# Minibinder mutants against the head-to-tail stopper

The target was the head-to-tail stopper.

Target sequence: MIEQFFTWPVVVERRRGSNTRGAVFDPPTTVMCRVRMESQVATTGSGEEVVTVATASCAASTAHIPIGSRVTLPDELSGRRGEVAVAGLHDAGIPAVAHYQFQTTGGA

Starting binder sequence: SLKEEVVEEILEEMRKKLDEEDFRFLKKYLKMIVREYGPSAKKLRKVLKILRKLSDPDEIFWLFGAFEKLVKSQ

Predicted starting complex, target first:
């Protein structure tokens, strides 16, 4: 399977909201993704433009990843923690190519 | 041959839509699928028809994953 050769373990902490101590996240989960290390300009859900450094694609069945979720790439790609700027289901009306996709910032 | 012509058409579409690194990888992967599983020209045309509708490199990668699954199951 092609995904066996392109799928990286990406750690995702889905954002639940914020409290007086800052952002609140769900426990980390691992999502197996194809990752492209490519800089892009993305528009966030608030309309702000940000630079993303990676685009991850994964199974269409992936549970929603809210904007602002925390993402850690595997060490082989950068090991960096970033923030989800764009996320959603992608297809061209063709089920065979449907996948979930999200884009992350570079982090610190 | 007919298969070879369809493979060349698939490669032409991929070249238009992918950067050099992705193209080289998927070319090798397509050639492996053809060598190992011998898909019919009809199946190759089906891939070409879908590929022509796609512009997103991620969709193109997932297409070839679906194609491999299809030919392995037969």
């Amino acid at each position: 399977m092609i995904e066996q050769f392109f799928t990286w373990p990406v750690v995702v902490e889905r954002r639940r909201g914020s409290n007086t101590r800052g952002a609140v996240f769900d426990p980390p989960t691992t999502v197996m993704c194809r990752v492209r290390m490519e800089s892009q300009v993305a528009t966030t859900g608030s309309g702000e433009e940000v630079v993303t450094v990676a685009t991850a694609s994964c199974a269409a069945s992936t549970a929603h990843i809210p904007i602002g979720s925390r993402v850690t790439l595997p060490d082989e790609l950068s090991g960096r923690r970033g923030e989800v700027a764009v996320a959603g289901l992608h297809d061209a009306g063709i089920p065979a190519v449907a996948h979930y996709q999200f884009q992350t910032t570079g982090g610190a | 041959s007919l298969k070879e012509e369809v493979v060349e058409e698939i490669l032409e579409e991929m070249r238009k839509k992918l950067d050099e690194e992705d193209f080289r990888f998927l070319k090798k992967y397509l050639k492996m699928i053809v060598r190992e599983y011998g898909p019919s020209a009809k199946k190759l045309r089906k891939v070409l028809k879908i590929l022509r509708k796609l512009s997103d490199p991620d969709e193109i990668f997932w297409l070839f994953g679906a194609f491999e699954k299809l030919v392995k199951s037969q």

Every structure and outcome described here was predicted by computer, and none was measured.

## 1. Tyr29Arg/Asp58Tyr/Phe61Gln

In the starting binder, Tyr29 hydrogen-bonded to the backbone of target Ile2, and Phe61 lay against target Phe6 and Arg34. Binder Asp58 formed salt bridges with target Arg34 and Arg36 and a hydrogen bond to Gln101.

The mutant ranked worse than the start and had no reliable pose. Losing the carboxylate between two arginines was a plausible cause, though the three replacements could not be separated.

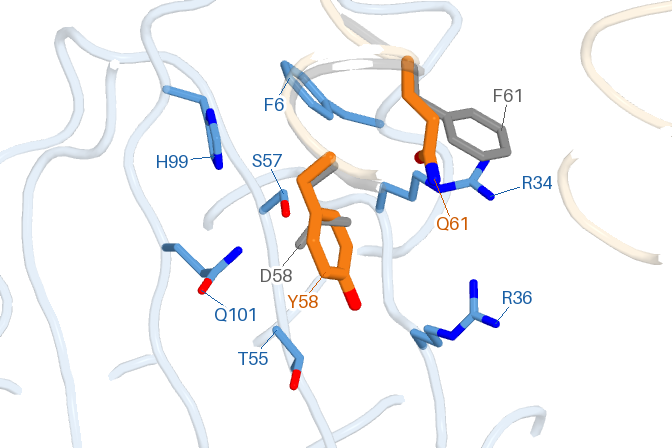
Asp58Tyr/Phe61Gln near target Phe6, Arg34, Arg36 and Gln101, with old side chains gray, new ones orange and target residues blue. Dashes in these pictures mark polar contacts in a single prediction; only those that persist from model to model count as bonds in the text.

## 2. Glu59Val/Phe61Glu

Both replacements fell in binder helix 4, where Glu59 touched target Val97 and Phe61 met target Phe6 and Arg34.

This pair scored below the parent sequence, and its placement was uncertain. Glutamate might seem a natural partner for an arginine, but it probably could not supply the ring's broad packing surface.

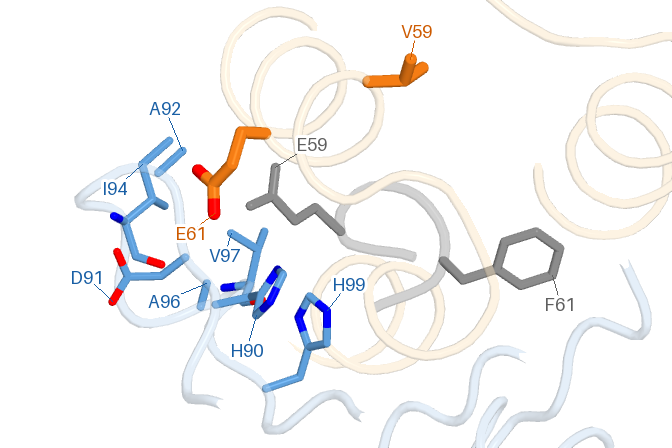
Glu59Val/Phe61Glu with target Ile94, Val97 and His99.

## 3. Lys27Glu/Tyr29Phe/Glu59Ser

In binder helix 2, Lys27 had no lasting target contact, while Tyr29 both touched and hydrogen-bonded to target Ile2. Binder Glu59 rested on target Val97.

The mutant ranked better and became the parent sequence. Phe29 packed against target Ile2 and Phe5, and Ser59 stayed on Val97. Binder Pro57 gained a contact with target Arg36, while binder Phe61 lost target Phe6. Removing a hydroxyl and a charge beside nonpolar residues may have lowered the cost of shedding water, but no replacement was tested alone.

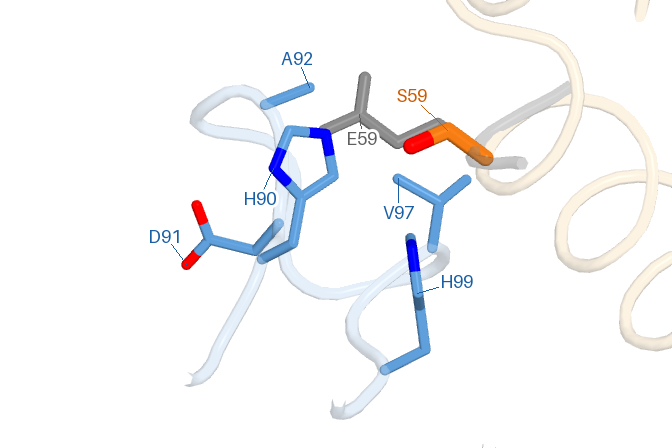
Glu59Ser beside target Ala92, Val97 and His99.

## 4. Asp58Gln/Gly65Tyr

Binder Asp58 bridged target Arg34 and Arg36 and hydrogen-bonded to Ser57 and Gln101. Further along helix 4, Gly65 only grazed target Ile2.

The result ranked worse than the parent sequence, with no dependable pose. Glutamine can make hydrogen bonds but not salt bridges, which likely mattered here. A tyrosine ring may also have been too large for position 65.

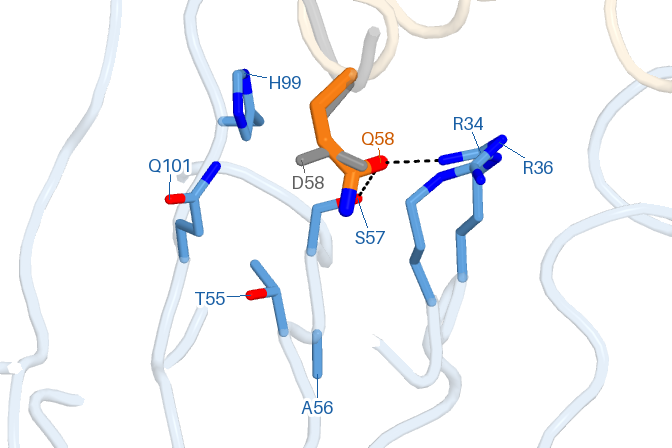
Asp58Gln among target Arg34, Arg36, Ser57 and Gln101.

## 5. Phe29Val/Asp56Asn

Binder Phe29 sat against target Ile2 and Phe5, and Asp56, in the loop before helix 4, brushed target His99.

This mutant scored far below the parent sequence and could not be placed reliably. Valine was probably too short to cover the surface the ring had reached. Neutralizing Asp56 may also have unsettled the start of helix 4, where negative charge is generally favorable.

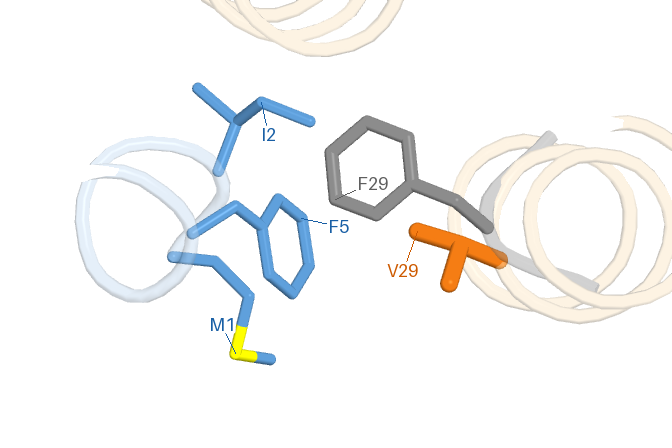
Phe29Val with target Met1, Ile2 and Phe5.

## 6. Phe25Ile/Leu30Phe/Trp62Val

On binder helix 2, Phe25 touched target Phe5 and Leu30 had no regular target partner. Binder Trp62 spread across target Phe6, Cys58, Ala59, Val97 and His99.

The combination ranked far worse, and no clear pose emerged to explain why. The lost tryptophan was the most visible change, but it need not have been responsible: a larger residue at position 30 could have disturbed the binder's own packing.

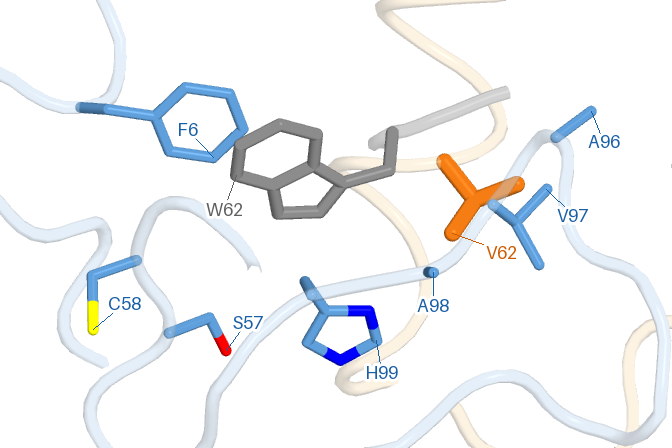
Trp62Val with target Phe6, Cys58, Val97 and His99.

## 7. Phe29Tyr/Asp56His/Trp62Gly

Binder Phe29 contacted target Ile2 and Phe5, Asp56 just reached target His99, and Trp62 covered the target patch around Phe6, Val97 and His99.

The mutant scored below the parent sequence, its binding mode unresolved. Glycine offers no side chain for that patch and tends to destabilize helices, making it a reasonable suspect, although the other replacements may have contributed.

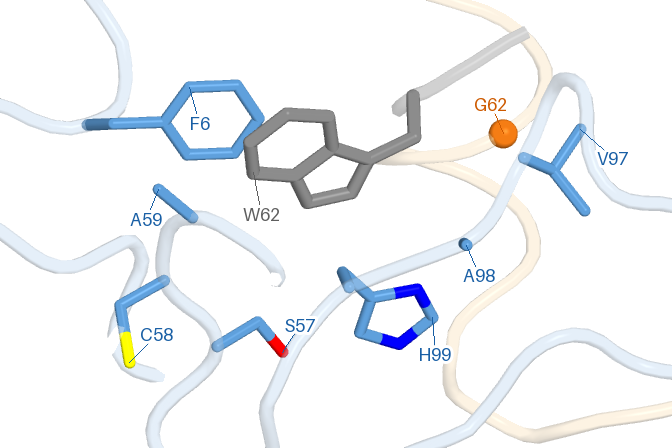
Trp62Gly with target Phe6, Ala59, Val97 and His99.

## 8. Asp58Ile/Leu63Ile

In binder helix 4, Asp58 paired with target Arg34 and Arg36, and Leu63 leaned on target Val97.

With two isoleucines the design ranked far worse and lacked a trustworthy pose. A hydrocarbon at position 58 would deprive the arginines of a shared countercharge. Both new side chains also branch close to the backbone, which may have strained the helix.

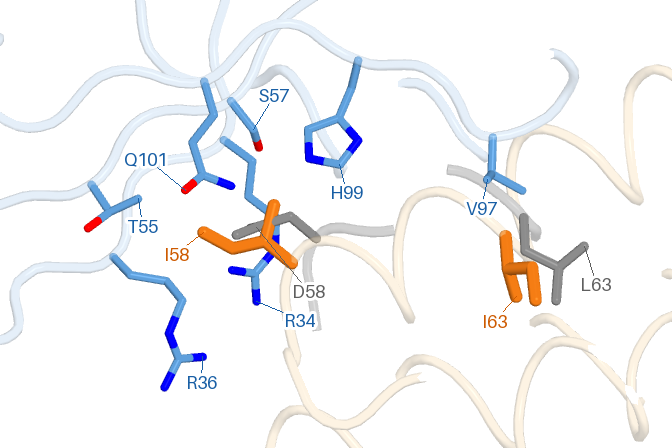
Asp58Ile/Leu63Ile near target Arg34, Arg36 and Val97.

## 9. Met32Leu/Lys53Met/Pro57Ala

Binder Met32, in helix 2, made no consistent target contact. Lys53 in helix 3 lay against target Ile94, and Pro57 at the start of helix 4 against target Arg36.

These modest-looking replacements scored far below the parent sequence. Without a reliable pose, contacts could not explain the drop. One possibility was that proline's rigid ring had helped position the neighboring binder Asp58.

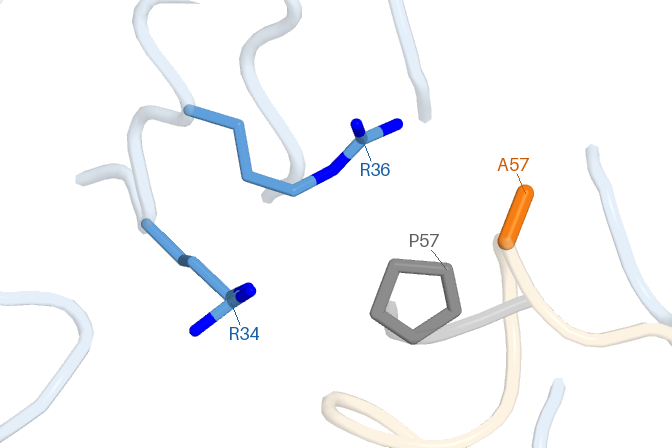
Pro57Ala with target Arg34 and Arg36.

## 10. Phe29Asp/Lys53Asp/Leu54Phe

All three binder residues met nonpolar side chains: Phe29 touched target Ile2 and Phe5, Lys53 touched target Ile94, and the loop residue Leu54 touched target Ile94 and Val97.

The mutant ranked far worse, with no convincing placement. Short, charged aspartates were probably poor partners for these greasy surfaces, and phenylalanine may not have fitted the leucine's space.

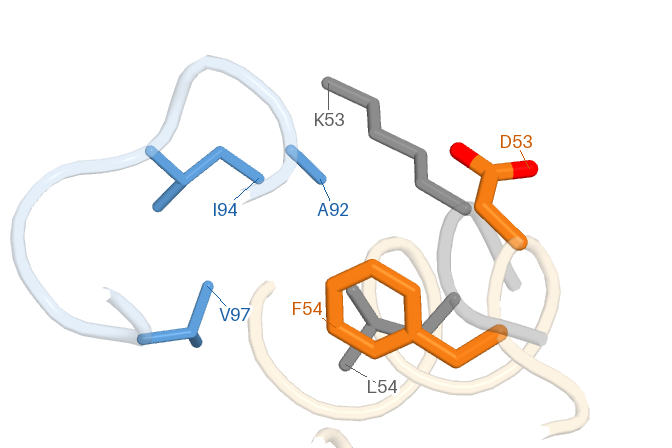
Lys53Asp/Leu54Phe beside target Ala92, Ile94 and Val97.

## 11. Ile50Val/Asp56Leu/Phe61Gln

Ile50, in binder helix 3, rested on target Ile94. Binder Asp56 skimmed target His99, and Phe61 lay along target Arg34.

This mutant scored below the parent sequence and adopted a different pose. Val50 now met target Asp91 and Val97, Leu56 met target Phe5, and Gln61 had no stable partner. Removing one hydrophobic side chain while adding another in the loop may have encouraged the rearrangement.

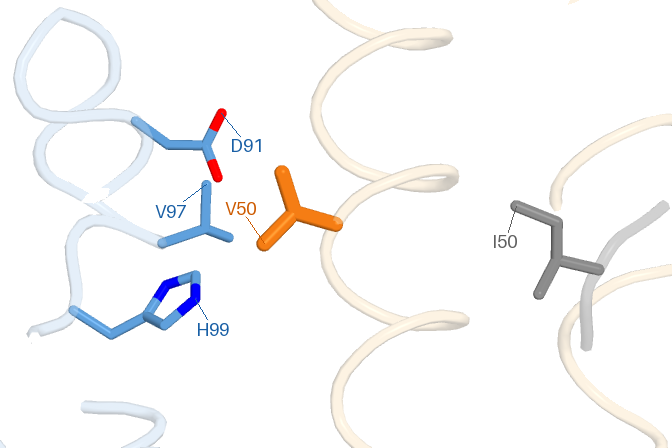
Ile50Val with target Asp91, Val97 and His99.

## 12. Ile50Tyr/Trp62Leu/Gly65Val

Binder Ile50 contacted target Ile94, Trp62 covered the target patch containing Phe6, Val97 and His99, and Gly65 was just within reach of target Ile2.

The mutant ranked about level with the parent sequence and was not carried forward. Tyr50 kept target Ile94, Leu62 met target Phe5, Val97 and His99, and Val65 packed against target Ile2. Binder Asp22 gained a salt bridge to target Arg36, but binder Asp19 approached the like-charged target Glu38. Binder Phe25 and Phe29 lost target Phe5, and Lys53 lost target Ile94. Gains and losses may have cancelled, and position 62 apparently did not require tryptophan.

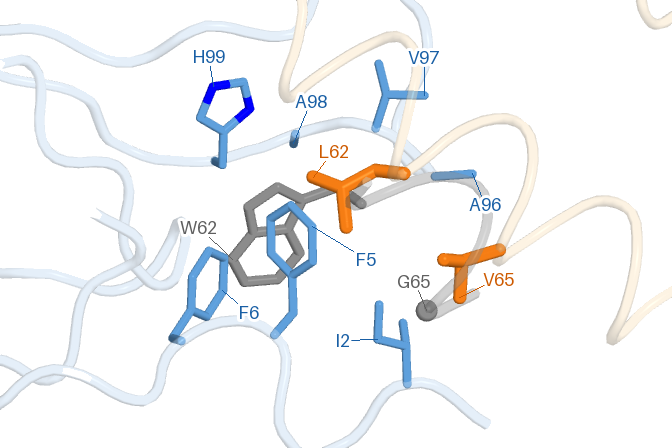
Trp62Leu/Gly65Val near target Ile2, Phe5, Val97 and His99.

## 13. Trp62Val/Glu68Lys

Binder Trp62 touched target Phe6, Cys58, Ala59, Val97 and His99. Glu68, later in helix 4, hydrogen-bonded to the backbone of target Met1 and Ile2.

The pair scored above the parent sequence, and both replacements were kept. Val62 retained target Phe6, Val97 and His99, while Lys68 hydrogen-bonded to target Gln4. Binder Asp58 no longer packed against target Ser57 and His99. A compact hydrophobic residue seemed sufficient at 62, though either replacement could have driven the gain. Since mutant 6 also carried Val62, its drop more likely involved Phe25Ile or Leu30Phe.

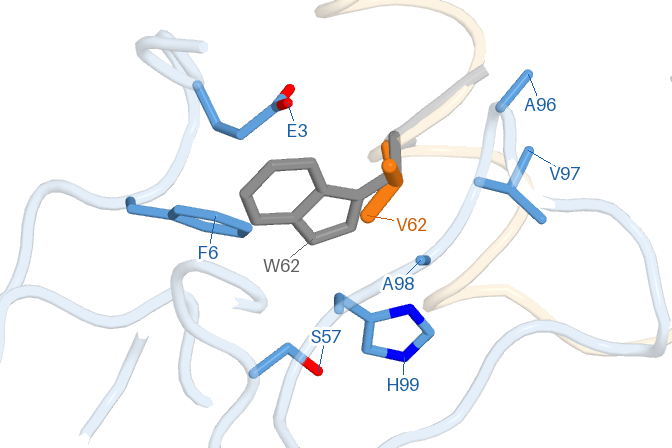
Trp62Val among target Glu3, Phe6, Val97 and His99.

## 14. Phe25Glu/Lys49Glu

Binder Phe25 lay against target Phe5, whereas Lys49 in helix 3 had no persistent target contact.

This mutant ranked better and took over as the parent sequence. Glu25 only grazed target Phe5, Glu49 remained without a partner, and binder Lys69 gained a salt bridge to target Glu3. The contacts at the replaced positions did not explain the improvement. A more negative binder may have better complemented a site bearing two arginines.

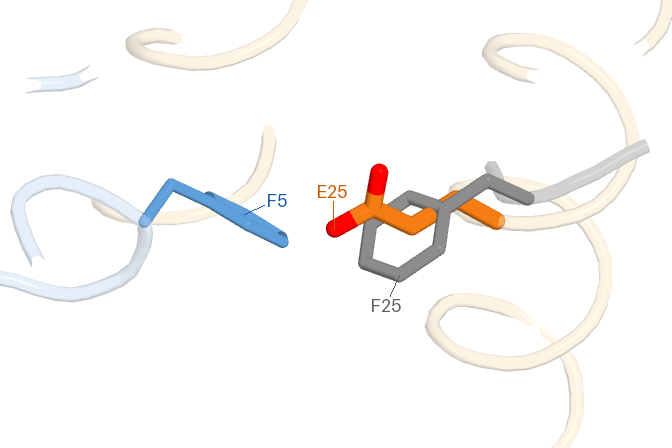
Phe25Glu beside target Phe5.

## 15. Ser59Asn/Phe64Ile

In binder helix 4, Ser59 sat against target Val97, and Phe64 made only glancing contact with target Phe5.

The mutant scored far below the parent sequence, leaving its pose in doubt. Asparagine may have crowded a polar amide against the valine. Alternatively, Phe64 may have supported the binder's fold despite its small role at the interface.

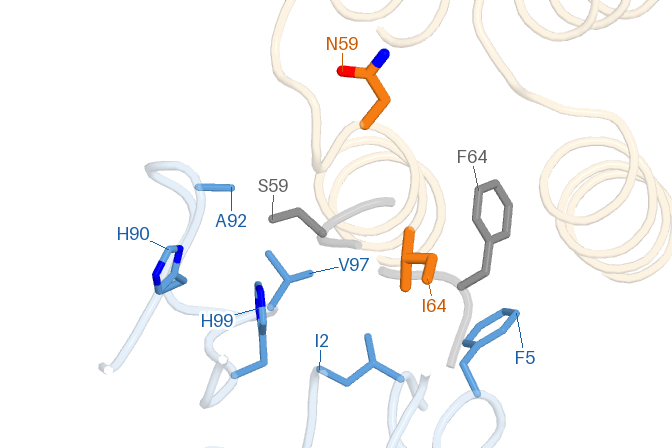
Ser59Asn/Phe64Ile near target Ile2, Phe5 and Val97.

## 16. Phe61Asp/Phe64Val

Binder Phe61 now packed against both target Phe5 and Arg34, with Phe64 at the fringe of the same target phenylalanine.

Without the two rings, the design ranked far worse and had no settled pose. Every mutant with a polar or acidic residue at 61 had lost ground, suggesting a need for nonpolar packing there, although each carried other replacements too.

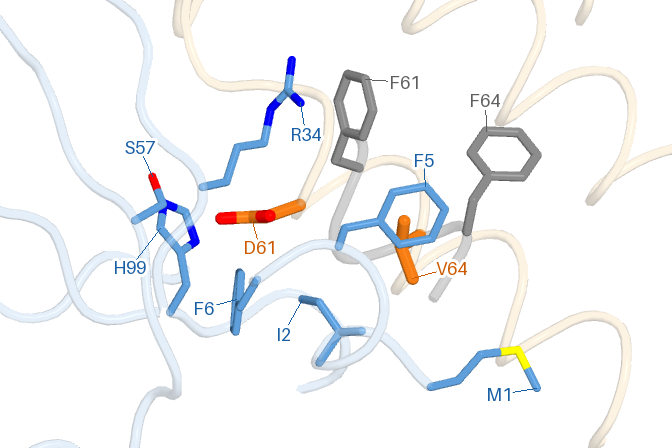
Phe61Asp/Phe64Val near target Phe5, Phe6 and Arg34.

## 17. Leu54Gln/Asp58Ser

Binder Leu54 reached from its loop to target Ile94 and Val97. Asp58 held salt bridges to target Arg34 and Arg36 and a hydrogen bond to Gln101.

This pair scored far below the parent sequence, and no reliable complex was predicted. Two anchors were probably weakened together, since glutamine is a polar substitute for leucine and serine lacks aspartate's charge and reach.

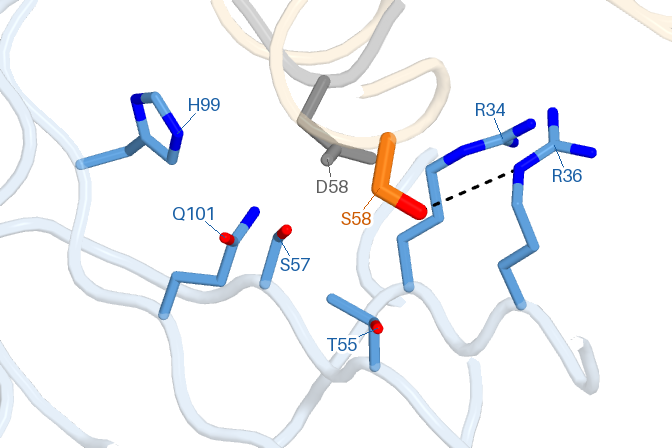
Asp58Ser among target Arg34, Arg36 and Gln101.

## 18. Lys53Phe/Ala66Met

Binder Lys53 rested on target Ile94, and Ala66 in helix 4 lightly touched target Ala96.

The more hydrophobic mutant ranked far worse and could not be positioned with confidence. Added bulk may have crowded this target loop. Lysine may also suit position 53 because its carbon chain can pack while its charged tip stays in water, consistent with mutant 9.

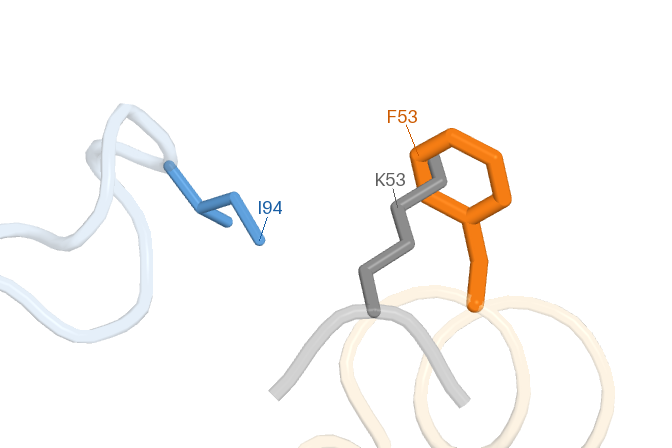
Lys53Phe with target Ile94.

## 19. Phe29Tyr/Lys68Glu

Both replacements restored starting residues. Binder Phe29 had been lying against target Gln4 and Phe5, and Lys68 had been hydrogen-bonding to that glutamine.

The double reversion scored far below the parent sequence. Tyr29 kept both contacts and added a hydrogen bond to target Gln4, which Glu68 hardly reached. Binder Val62 exchanged target Phe6 for Ile2, Asp58 regained target His99, and Lys69 lost its salt bridge to target Glu3. An acid at 68 may have been unfavorable near that glutamate, though the tyrosine could have shared the blame. An extra hydrogen bond did not ensure a better design.

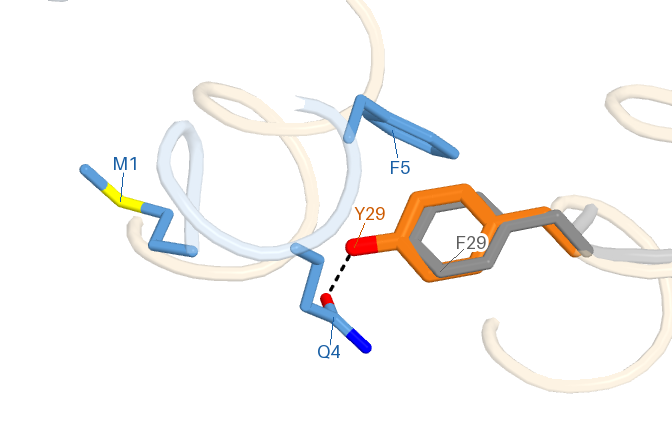
Phe29Tyr beside target Met1, Gln4 and Phe5.

## The final design and the target's preferences

The best design was mutant 14, which carried Phe25Glu/Lys27Glu/Tyr29Phe/Lys49Glu/Glu59Ser/Trp62Val/Glu68Lys, accumulated from mutants 3, 13 and 14. It ranked far better than the start, and its interface was predicted with confidence.

Final binder sequence: SLKEEVVEEILEEMRKKLDEEDFRELEKFLKMIVREYGPSAKKLRKVLEILRKLSDPDSIFVLFGAFKKLVKSQ

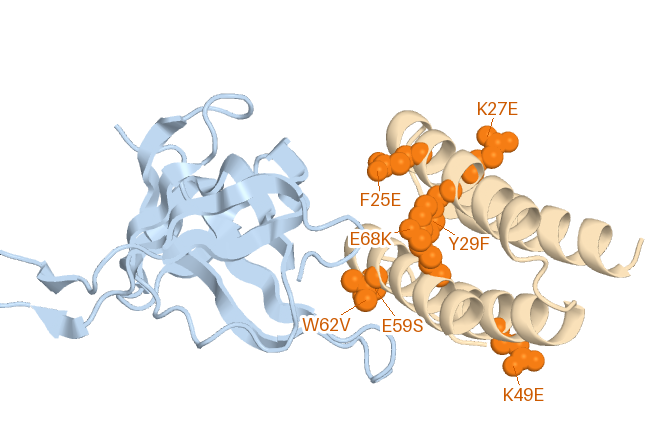
The final complex, with the target pale blue, the binder pale orange and side chains that differ from the start as orange spheres.

The predictions favored acidic partners for the target's arginines. Binder Asp58 engaged target Arg34, Arg36 and Gln101, with binder Asp22 adding a salt bridge and Pro57 packing alongside. Every mutant that replaced Asp58 ranked worse.

Two nonpolar regions flanked this charged center. Target Phe5 was met by binder Leu26, Phe29 and Phe61, with phenylalanine preferred at the latter two positions. The target loop bearing Ile94 and Val97 was met by the aliphatic chains of binder Ile50, Lys53, Leu54, Val62 and Leu63, together with the small Ser59. At the edge, the predictions favored binder lysines at 68 and 69, facing target Gln4 and Glu3, and accommodated glutamates at binder positions 25, 27 and 49.

The predictions disfavored designs with an uncharged residue at binder position 58, polar residues at 54 or 61, glycine at 62, smaller side chains at 29 or 64, or large hydrophobic ones at 53. Because every mutant combined replacements, these preferences remained inferences about individual positions.